The surface this binder covers is mostly β-strand, with exposed phenylalanines on one part, a strand open to backbone pairing on another, and charged loops nearby. It belongs to a DUF2188 domain-containing protein from Saccharomonospora.

Target sequence: MCTSYSVVFRFSPDSLTWLVSRGPTALSRHCRKRDAVREAARLARASGRAKLTVERVDGSVQCVRHYGRTIPRDGDGRAPADGDSVTV

The starting design is a 94-residue minibinder: SNVSVDSVADLIEMLIILYQAALAEPPEYAGEENVQIVPPPNKDPNVLSPRVKRMIRDNLKRLGGKAYKVVDKLRKKMPDQKEIVDQIEEIVLN

Computed backbone of the complex, before any changes:
Amino acid sequence: MCTSYSVVFRFSPDSLTWLVSRGPTALSRHCRKRDAVREAARLARASGRAKLTVERVDGSVQCVRHYGRTIPRDGDGRAPADGDSVTV
Amino acid sequence: SNVSVDSVADLIEMLIILYQAALAEPPEYAGEENVQIVPPPNKDPNVLSPRVKRMIRDNLKRLGGKAYKVVDKLRKKMPDQKEIVDQIEEIVLN
């Protein structure tokens, strides 16, 4: 099961914010894109298999980051860690 | 809430700055595996995307009849951005 996170720009009547979501559910709002990406990445790393989609201001996709174990189990439980990405 | 012409103009100016910056420079990325960088669909900083126009339209609607005052304010705030402000004016007129 792969959990989908997103960082999306929101232009509201009195603010410019970056929204961190898990699927359709809003989790947090941030003034700085860097802070939103950092939080989303933290959540994604903690979720096992996850995908983080970061949007530009215009809603186009800027990048997609994949997290977690992607190697099939072979009975000894070894898997490389894949959650130490650098965020924007 | 009480939304002023000045505050909406400031927010739209900031939106334009962020939009143009995102088109001009890709985000810094320190090389990790499993990151896919996607290029922007439009690279012309003087052309507003349909989504950005929609964001601006939704905000301007809250001002009602005062929306054209935002256009006047934006021309003064961004005198070198005629093409951008013309597109925003078109939103107000339509």

The binder's first and third helices cover target Phe9 and Phe11, while its short strand and flanking loops pair with the backbone of target Gln62, Val64 and His66. Each variant is built on the current lead, initially this starting design. All structures and binding effects here are computed estimates that no experiment has tested.

## Variant 1: Positions 12 and 55

Problem: What does Ile12→Tyr + Met55→Phe do in the binder's first and third helices?

Solution: It is predicted to be very harmful, and no reliable binding arrangement emerges. Ile12 only grazes target Phe11, while Met55 rests against target Phe9 and Phe11. Rigid rings may crowd this patch.

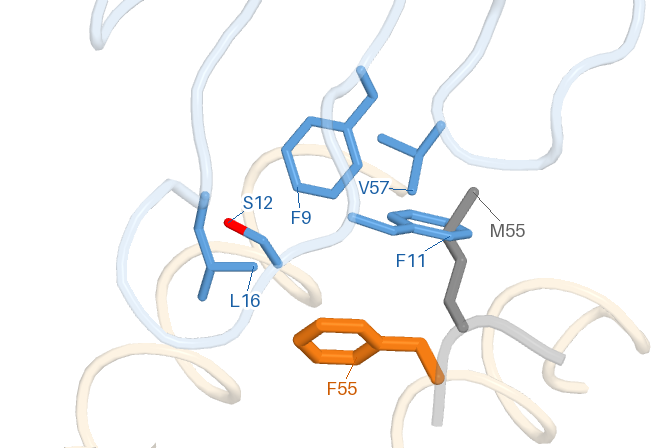
Met55→Phe is shown with the old side chain in gray, the new one in orange, and target residues including Phe9 and Phe11 in blue. In every panel, a dashed line is a polar contact in that particular model; the text follows the consensus of the predictions, so the two can differ.

## Variant 2: Positions 32 and 39

Problem: How do the loop replacements Glu32→Asp + Pro39→Leu fare?

Solution: By the model, this variant is far less likely to bind, and its placement is uncertain. A shorter aspartate may miss Glu32's salt bridge to target Arg65. Pro39 hardly meets target Arg56, but its ring may help shape the loop.

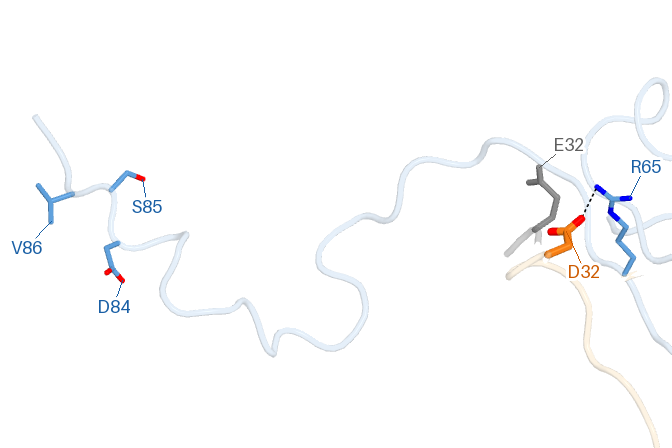
Glu32→Asp appears with target Arg65 and Ser85.

## Variant 3: Positions 19, 29, 32 and 35

Problem: What follows from Tyr19→Lys + Tyr29→Phe + Glu32→Val + Val35→Tyr, spread from the first helix to the strand?

Solution: The modelled interface deteriorates sharply, leaving no trustworthy complex to inspect. In the current lead, Tyr19 contacts target Asp58, while Glu32, Val35 and, faintly, Tyr29 meet target Arg65. Valine cannot reproduce Glu32's salt bridge, one of several possible causes.

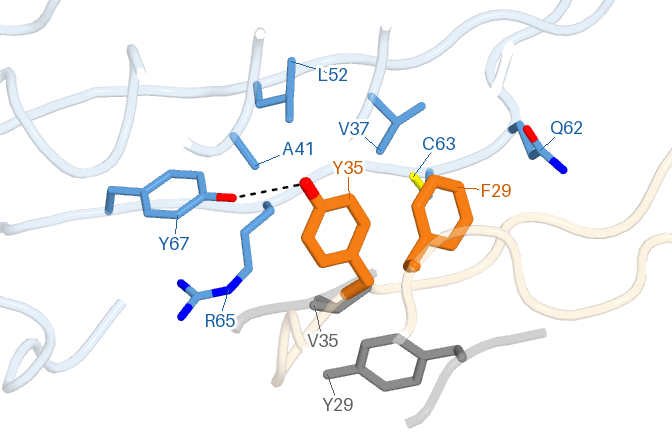
Val35→Tyr and Tyr29→Phe are drawn with target Gln62, Cys63 and Arg65.

## Variant 4: Positions 22 and 59

Problem: What happens with Ala22→Gln + Asn59→Gln in the first and third helices?

Solution: The modelled interface improves, and this becomes the current lead. Ala22 has no lasting contact, whereas Gln22 lies against target Arg56 and hydrogen-bonds to the backbone of target Val57. Gln59 stays on target Phe11 and adds a hydrogen bond to the backbone of target Ser12. Longer reach plausibly outweighs the lost packing between binder Val38 and target Gln62.

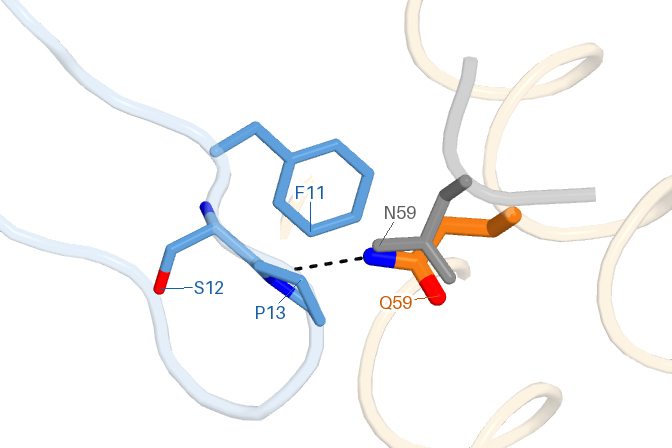
Asn59→Gln is shown with target Phe11, Ser12 and Pro13.

## Variant 5: Positions 34, 40 and 52

Problem: How does Asn34→Thr + Pro40→Met + Val52→Lys, in the loops and third helix, affect the design?

Solution: Predicted binding becomes much less likely, and the binder cannot be placed with confidence. In the current lead, Asn34 pairs backbones with target His66, Pro40 meets target Arg56, and Val52 meets target Asp58. Altered loop geometry could be responsible.

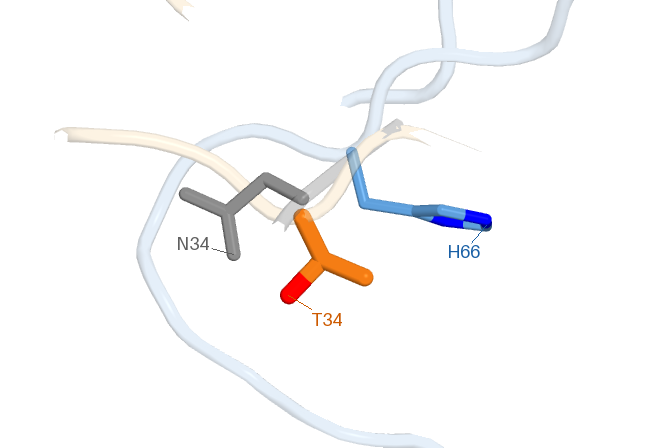
Asn34→Thr appears with target His66.

## Variant 6: Positions 11, 22 and 40

Problem: What comes of Leu11→Met + Gln22→Tyr + Pro40→Glu, in the first helix and the loop after the strand?

Solution: The combination is predicted to be harmful. Met11 adds target Pro13 and Leu16 to leucine's contacts, but Tyr22 loses the hydrogen bond to target Val57. Glu40 forms a salt bridge with target Arg56 while approaching the like-charged target Asp58, so repulsion may offset the attraction.

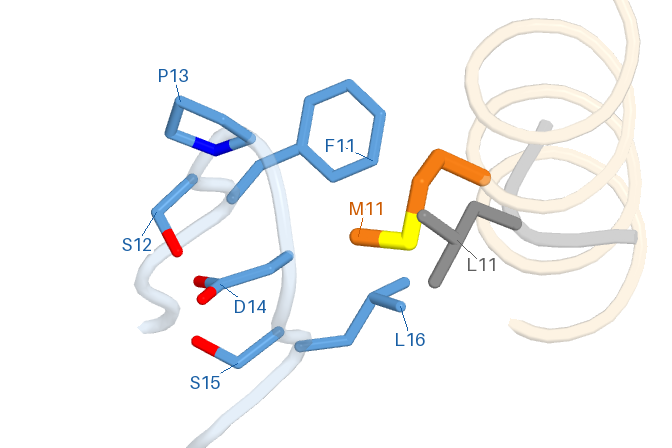
Leu11→Met is drawn with target Phe11 through Leu16.

## Variant 7: Positions 22, 35, 37 and 55

Problem: Gln22→His + Val35→Glu + Ile37→Glu + Met55→His puts histidines in helices and acids in the strand, with what effect?

Solution: The modelled interface deteriorates greatly. His22 touches target Lys33 and Val57 but lacks glutamine's hydrogen bond to the latter. Glu35 gains a salt bridge to target Arg65, and position 37 remains peripheral. His55 still meets target Phe9 and Phe11, though its polar ring may suit them poorly.

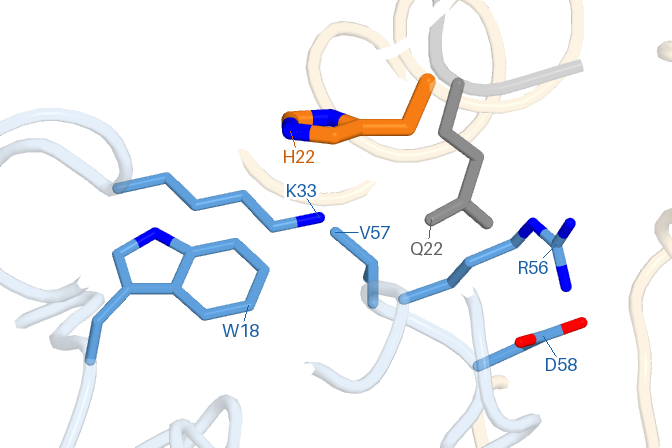
Gln22→His is shown with target Lys33, Arg56 and Val57.

## Variant 8: Positions 11 and 55

Problem: How does the helical pair Leu11→Tyr + Met55→Leu perform?

Solution: It leaves the design far less likely to bind, by the model. Tyr11 gains hydrogen bonds to the backbone of target Ser12 and Ser15, but binder Gln59 loses its own to Ser12. Leu55 keeps target Phe11 and gives up target Phe9, perhaps because it lacks methionine's reach.

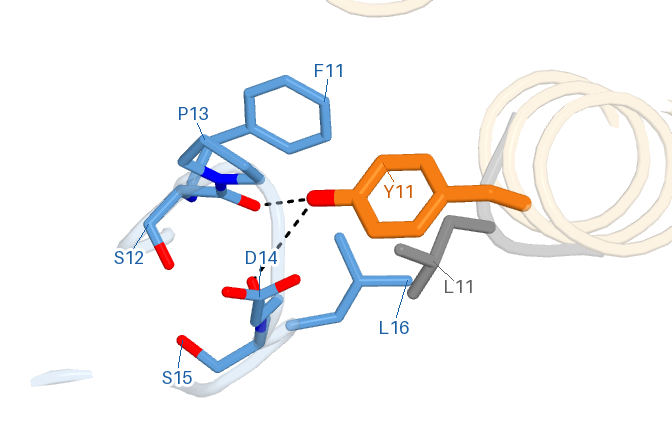
Leu11→Tyr appears with target Phe11, Ser12 and Ser15.

## Variant 9: Positions 11, 18 and 29

Problem: What does Leu11→Phe + Leu18→Phe + Tyr29→Lys do in the first two helices?

Solution: The predicted harm is large. Binder position 11 keeps target Asp14 but loses target Phe11 and Ser15, and Lys29 only brushes target Arg65, where tyrosine sits closely. Although Phe18 adds target Leu16, binder Gln22 and Gln59 lose their hydrogen bonds to the target backbone, suggesting a shifted fit.

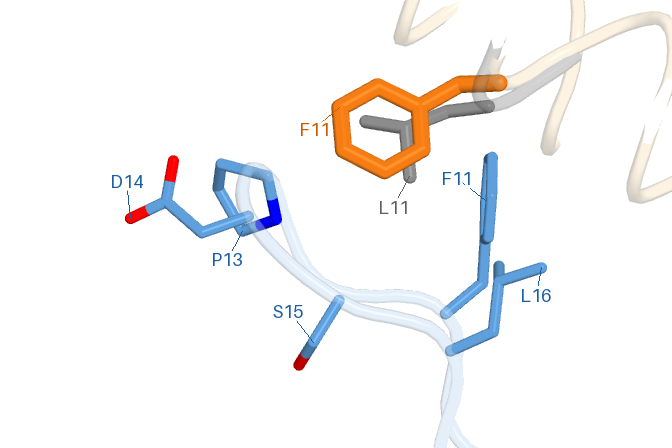
Leu11→Phe is drawn with target Phe11, Asp14 and Ser15.

## Variant 10: Positions 29, 33 and 51

Problem: What is the effect of Tyr29→Trp + Glu33→Pro + Arg51→Ala, in the second helix, a loop and the third helix?

Solution: The design is more likely to bind, by the model, and becomes the current lead. Trp29 retains target Arg65 and reaches target Val37, Leu52 and Cys63, plausibly burying more nonpolar surface. Ala51 keeps target Asp58 but loses target Gly59. Position 33 has no stable contact either way, though proline might stiffen its loop.

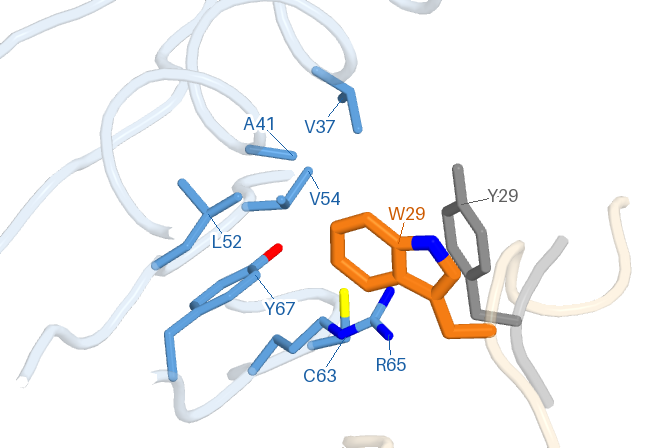
Tyr29→Trp is shown with target Val37, Leu52, Cys63 and Arg65.

## Variant 11: Positions 11, 25, 31 and 84

Problem: How does Leu11→Met + Glu25→Pro + Gly31→Lys + Ile84→Val, spanning three helices and a loop, turn out?

Solution: The set is predicted to be helpful, and all four replacements enter the current lead. Met11 adds target Leu16 to leucine's contacts with target Phe11, Asp14 and Ser15. The other three positions stay off the interface but might act through the fold. Binder Leu15, Leu18 and Tyr19 now close around target Val57, while Trp29 lets go of target Leu52 and Arg65.

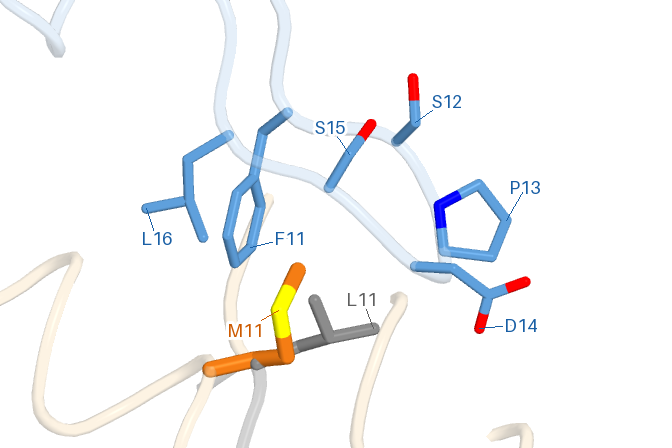
Leu11→Met appears with target Phe11, Asp14, Ser15 and Leu16.

## Variant 12: Positions 22, 55 and 62

Problem: What happens with Gln22→Ser + Met55→Ile + Arg62→Asn in the first and third helices?

Solution: The modelled interface deteriorates. Ser22 stays by target Arg56 and gains a hydrogen bond to target Gln62, but loses target Trp18, Lys33 and Val57. Ile55 loses target Phe9, and Asn62 lacks arginine's hold on target Pro13 and salt bridge to target Asp14. Reduced reach may be the common thread.

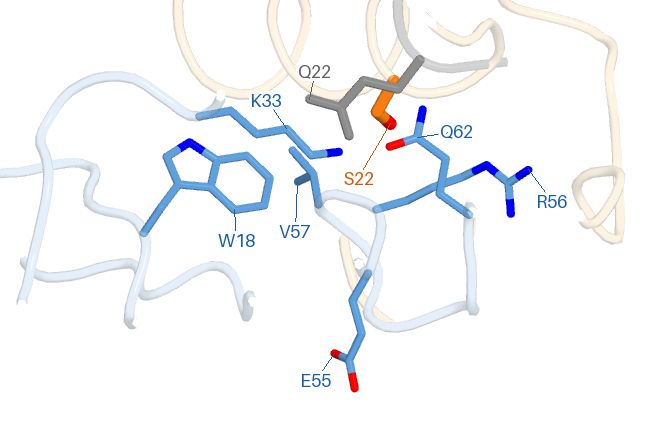
Gln22→Ser is drawn with target Trp18, Lys33, Arg56 and Val57.

## Variant 13: Positions 22 and 34

Problem: How does Gln22→Asp + Asn34→Gly, in the first helix and the loop before the strand, compare?

Solution: It is predicted to be roughly neutral, so the current lead stays. Asp22 forms a salt bridge with target Lys33 and preserves the hydrogen bonds to target Arg56 and Val57. That may balance Gly34's lost pairing with target His66 and the first helix's lost packing on target Val57.

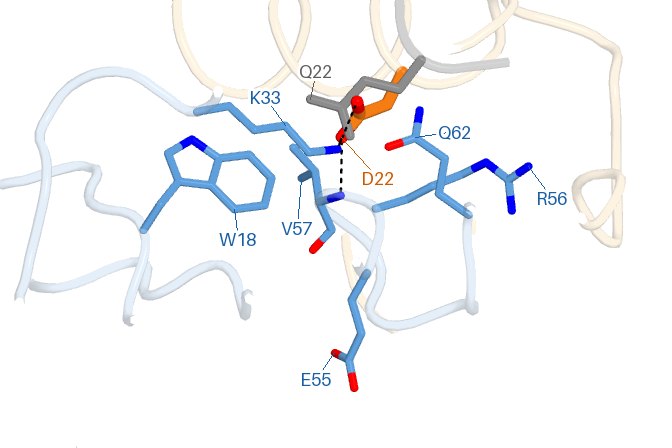
Gln22→Asp is shown with target Lys33, Arg56 and Val57.

## Variant 14: Positions 29 and 51

Problem: What does Trp29→Gln + Ala51→Tyr do in the second and third helices?

Solution: By the model, it makes binding less likely. Trp29 lies against target Gln62 and Cys63, whereas Gln29 finds no consistent partner. Tyr51 merely keeps alanine's contact with target Asp58, and its bulk may explain why binder Ser49 loses a hydrogen bond there.

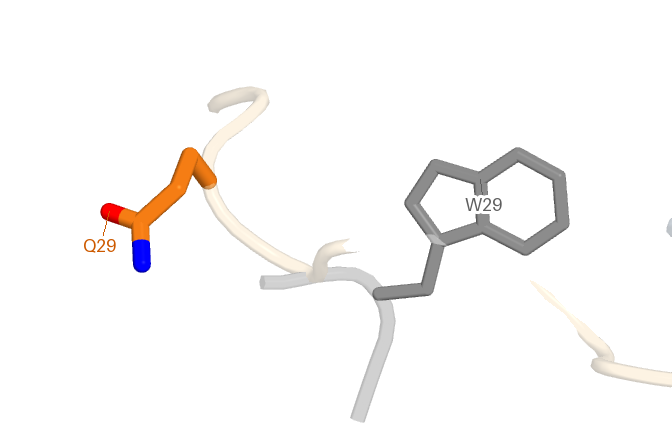
Trp29→Gln is shown with the old binder overlaid on the new pose and no target residue near enough to draw.

## Variant 15: Positions 26, 41, 49 and 55

Problem: What follows from Pro26→Gln + Pro41→Glu + Ser49→Gln + Met55→Ala, in the loops and third helix?

Solution: The modelled interface deteriorates severely. Ala55, apparently too short to span the aromatic patch, keeps only target Phe11. Glu41 loses proline's contact with target Ser60, and Gln49 touches target Asp58 without serine's hydrogen bond. Position 26 stays off the interface.

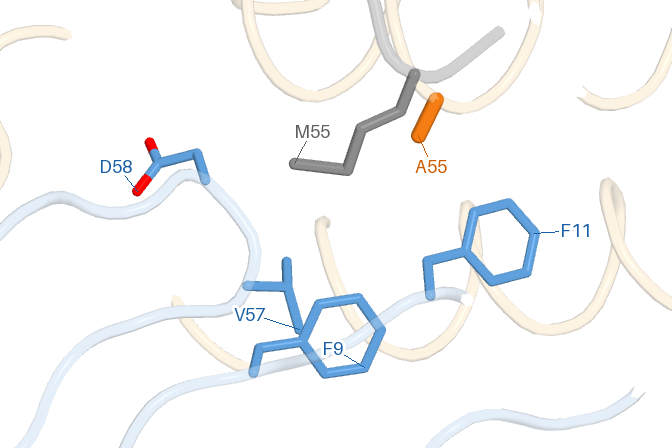
Met55→Ala appears with target Phe9 and Phe11.

## Variant 16: Positions 18, 26, 41 and 52

Problem: How do the helix and loop replacements Leu18→Met + Pro26→Ile + Pro41→Asp + Val52→Leu fare?

Solution: Together they are predicted to be harmful. Met18 preserves contact with target Phe9 and Val57, and position 26 still has no partner. However, Asp41 leaves target Ser60, Leu52 only skims target Asp58, and binder Leu15 and Tyr19 lose target Val57, suggesting a looser fit around this target loop.

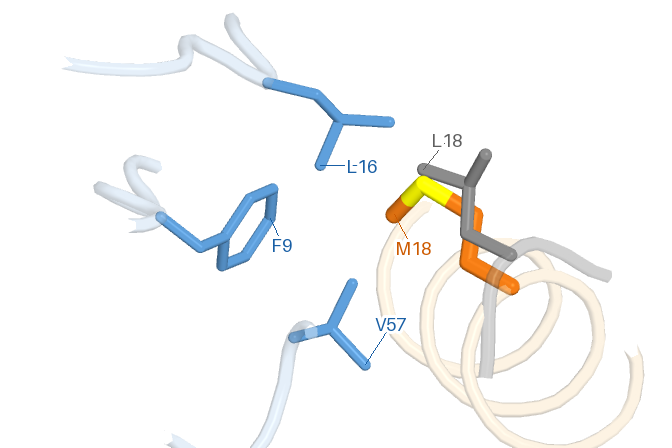
Leu18→Met is drawn with target Phe9, Leu16 and Val57.

## Variant 17: Positions 36, 38 and 40

Problem: What comes of Gln36→Val + Val38→Ile + Pro40→Glu, along the strand and following loop?

Solution: This variant is much less likely to bind, by the model. Positions 36 and 38 keep their backbone pairing with target Val64 and Gln62. Glu40 again bridges to target Arg56 near the negative target Asp58, and first-helix packing on target Val57 is lost. Repulsion may contribute, though the contacts do not fully explain so large a drop.

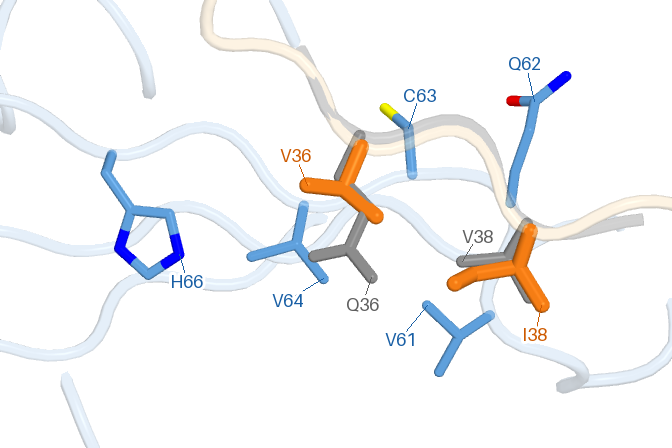
Val38→Ile and Gln36→Val are shown with target Val61, Gln62 and Val64.

## Variant 18: Positions 29, 41 and 62

Problem: What is the effect of Trp29→Tyr + Pro41→Leu + Arg62→Met, in two helices and a loop?

Solution: The modelled interface deteriorates. Tyr29 matches tryptophan's contacts, but Leu41 loses target Ser60. Met62 still touches target Pro13 yet, being uncharged, cannot form arginine's salt bridge with target Asp14. Hydrogen bonds from binder positions 59 and 62 to the backbone of target Pro13 also disappear.

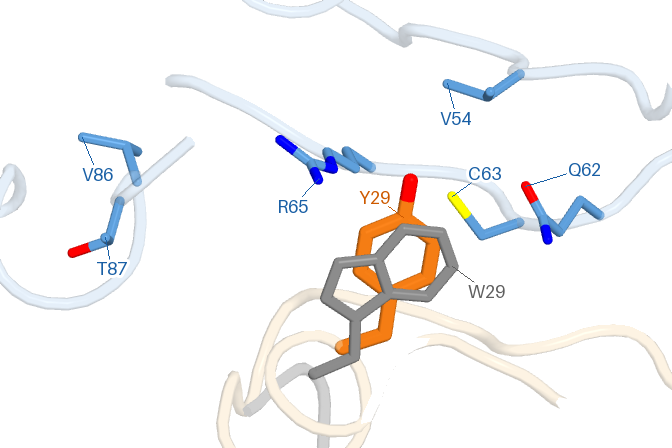
Trp29→Tyr appears with target Gln62 and Cys63.

## Variant 19: Positions 11, 59 and 69

Problem: How does Met11→Leu + Gln59→His + Lys69→Glu, all in helices, compare?

Solution: It is predicted to be harmless but no real gain, and is not carried forward. Leu11 reaches the same target residues as methionine, which cautions against crediting Met11 alone for variant 11. His59 keeps target Phe11 and the hydrogen bond to target Ser12, though hydrogen bonding to target Pro13 is lost. Position 69 remains away from the interface.

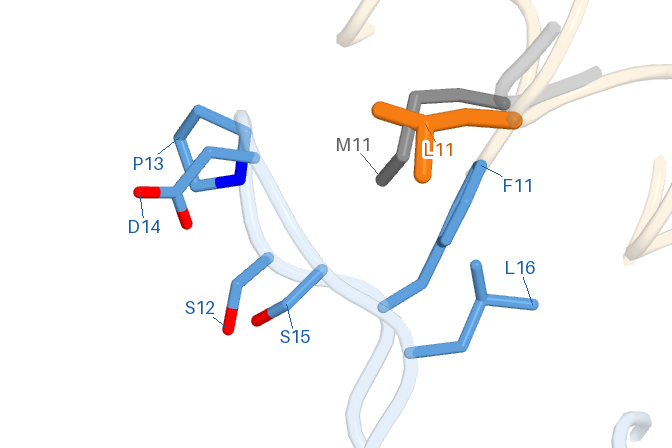
Met11→Leu is drawn with target Phe11, Asp14, Ser15 and Leu16.

## What this target wants

The best design overall is variant 11, predicted to be far more likely to bind than the start: SNVSVDSVADMIEMLIILYQAQLAPPPEWAKEPNVQIVPPPNKDPNVLSPAVKRMIRDQLKRLGGKAYKVVDKLRKKMPDQKEVVDQIEEIVLN

It carries Leu11→Met + Ala22→Gln + Glu25→Pro + Tyr29→Trp + Gly31→Lys + Glu33→Pro + Arg51→Ala + Asn59→Gln + Ile84→Val.

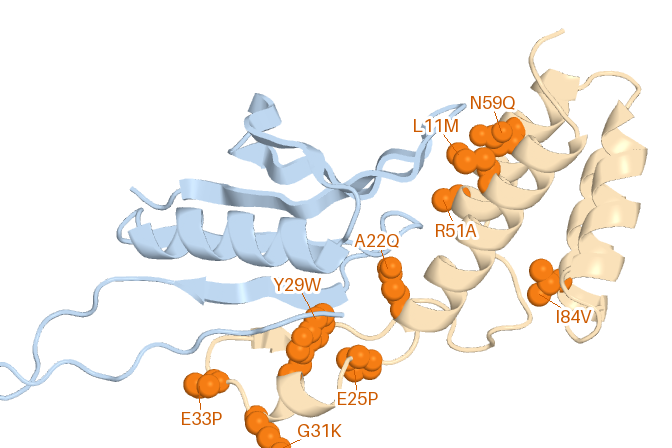
The final complex shows the target in pale blue and the binder in pale orange, with side chains that differ from the start as orange spheres.

Because replacements always come in groups, preferences at single positions are inferences. The predictions favor nonpolar, nonaromatic side chains over target Phe9, Phe11, Leu16 and Val57: methionine or leucine at binder position 11, along with Met14, Leu15, Leu18 and Met55. Every variant that replaces Met55 fares worse.

Around that patch, they favor polar groups that reach the target backbone. These include glutamine or perhaps aspartate at binder position 22, glutamine or histidine at 59, and Arg62, which also pairs with target Asp14. They also favor keeping the binder's backbone pairing at positions 36 and 38, Trp29 against target Cys63, Pro41 against target Ser60, and the compact Ser49, Ala51 and Val52 around target Asp58.

The predictions argue against aromatic rings at binder position 11, side chains at 22 that give up the hydrogen bond to target Val57, and glutamate at 40, where a salt bridge to target Arg56 comes with a like charge next door.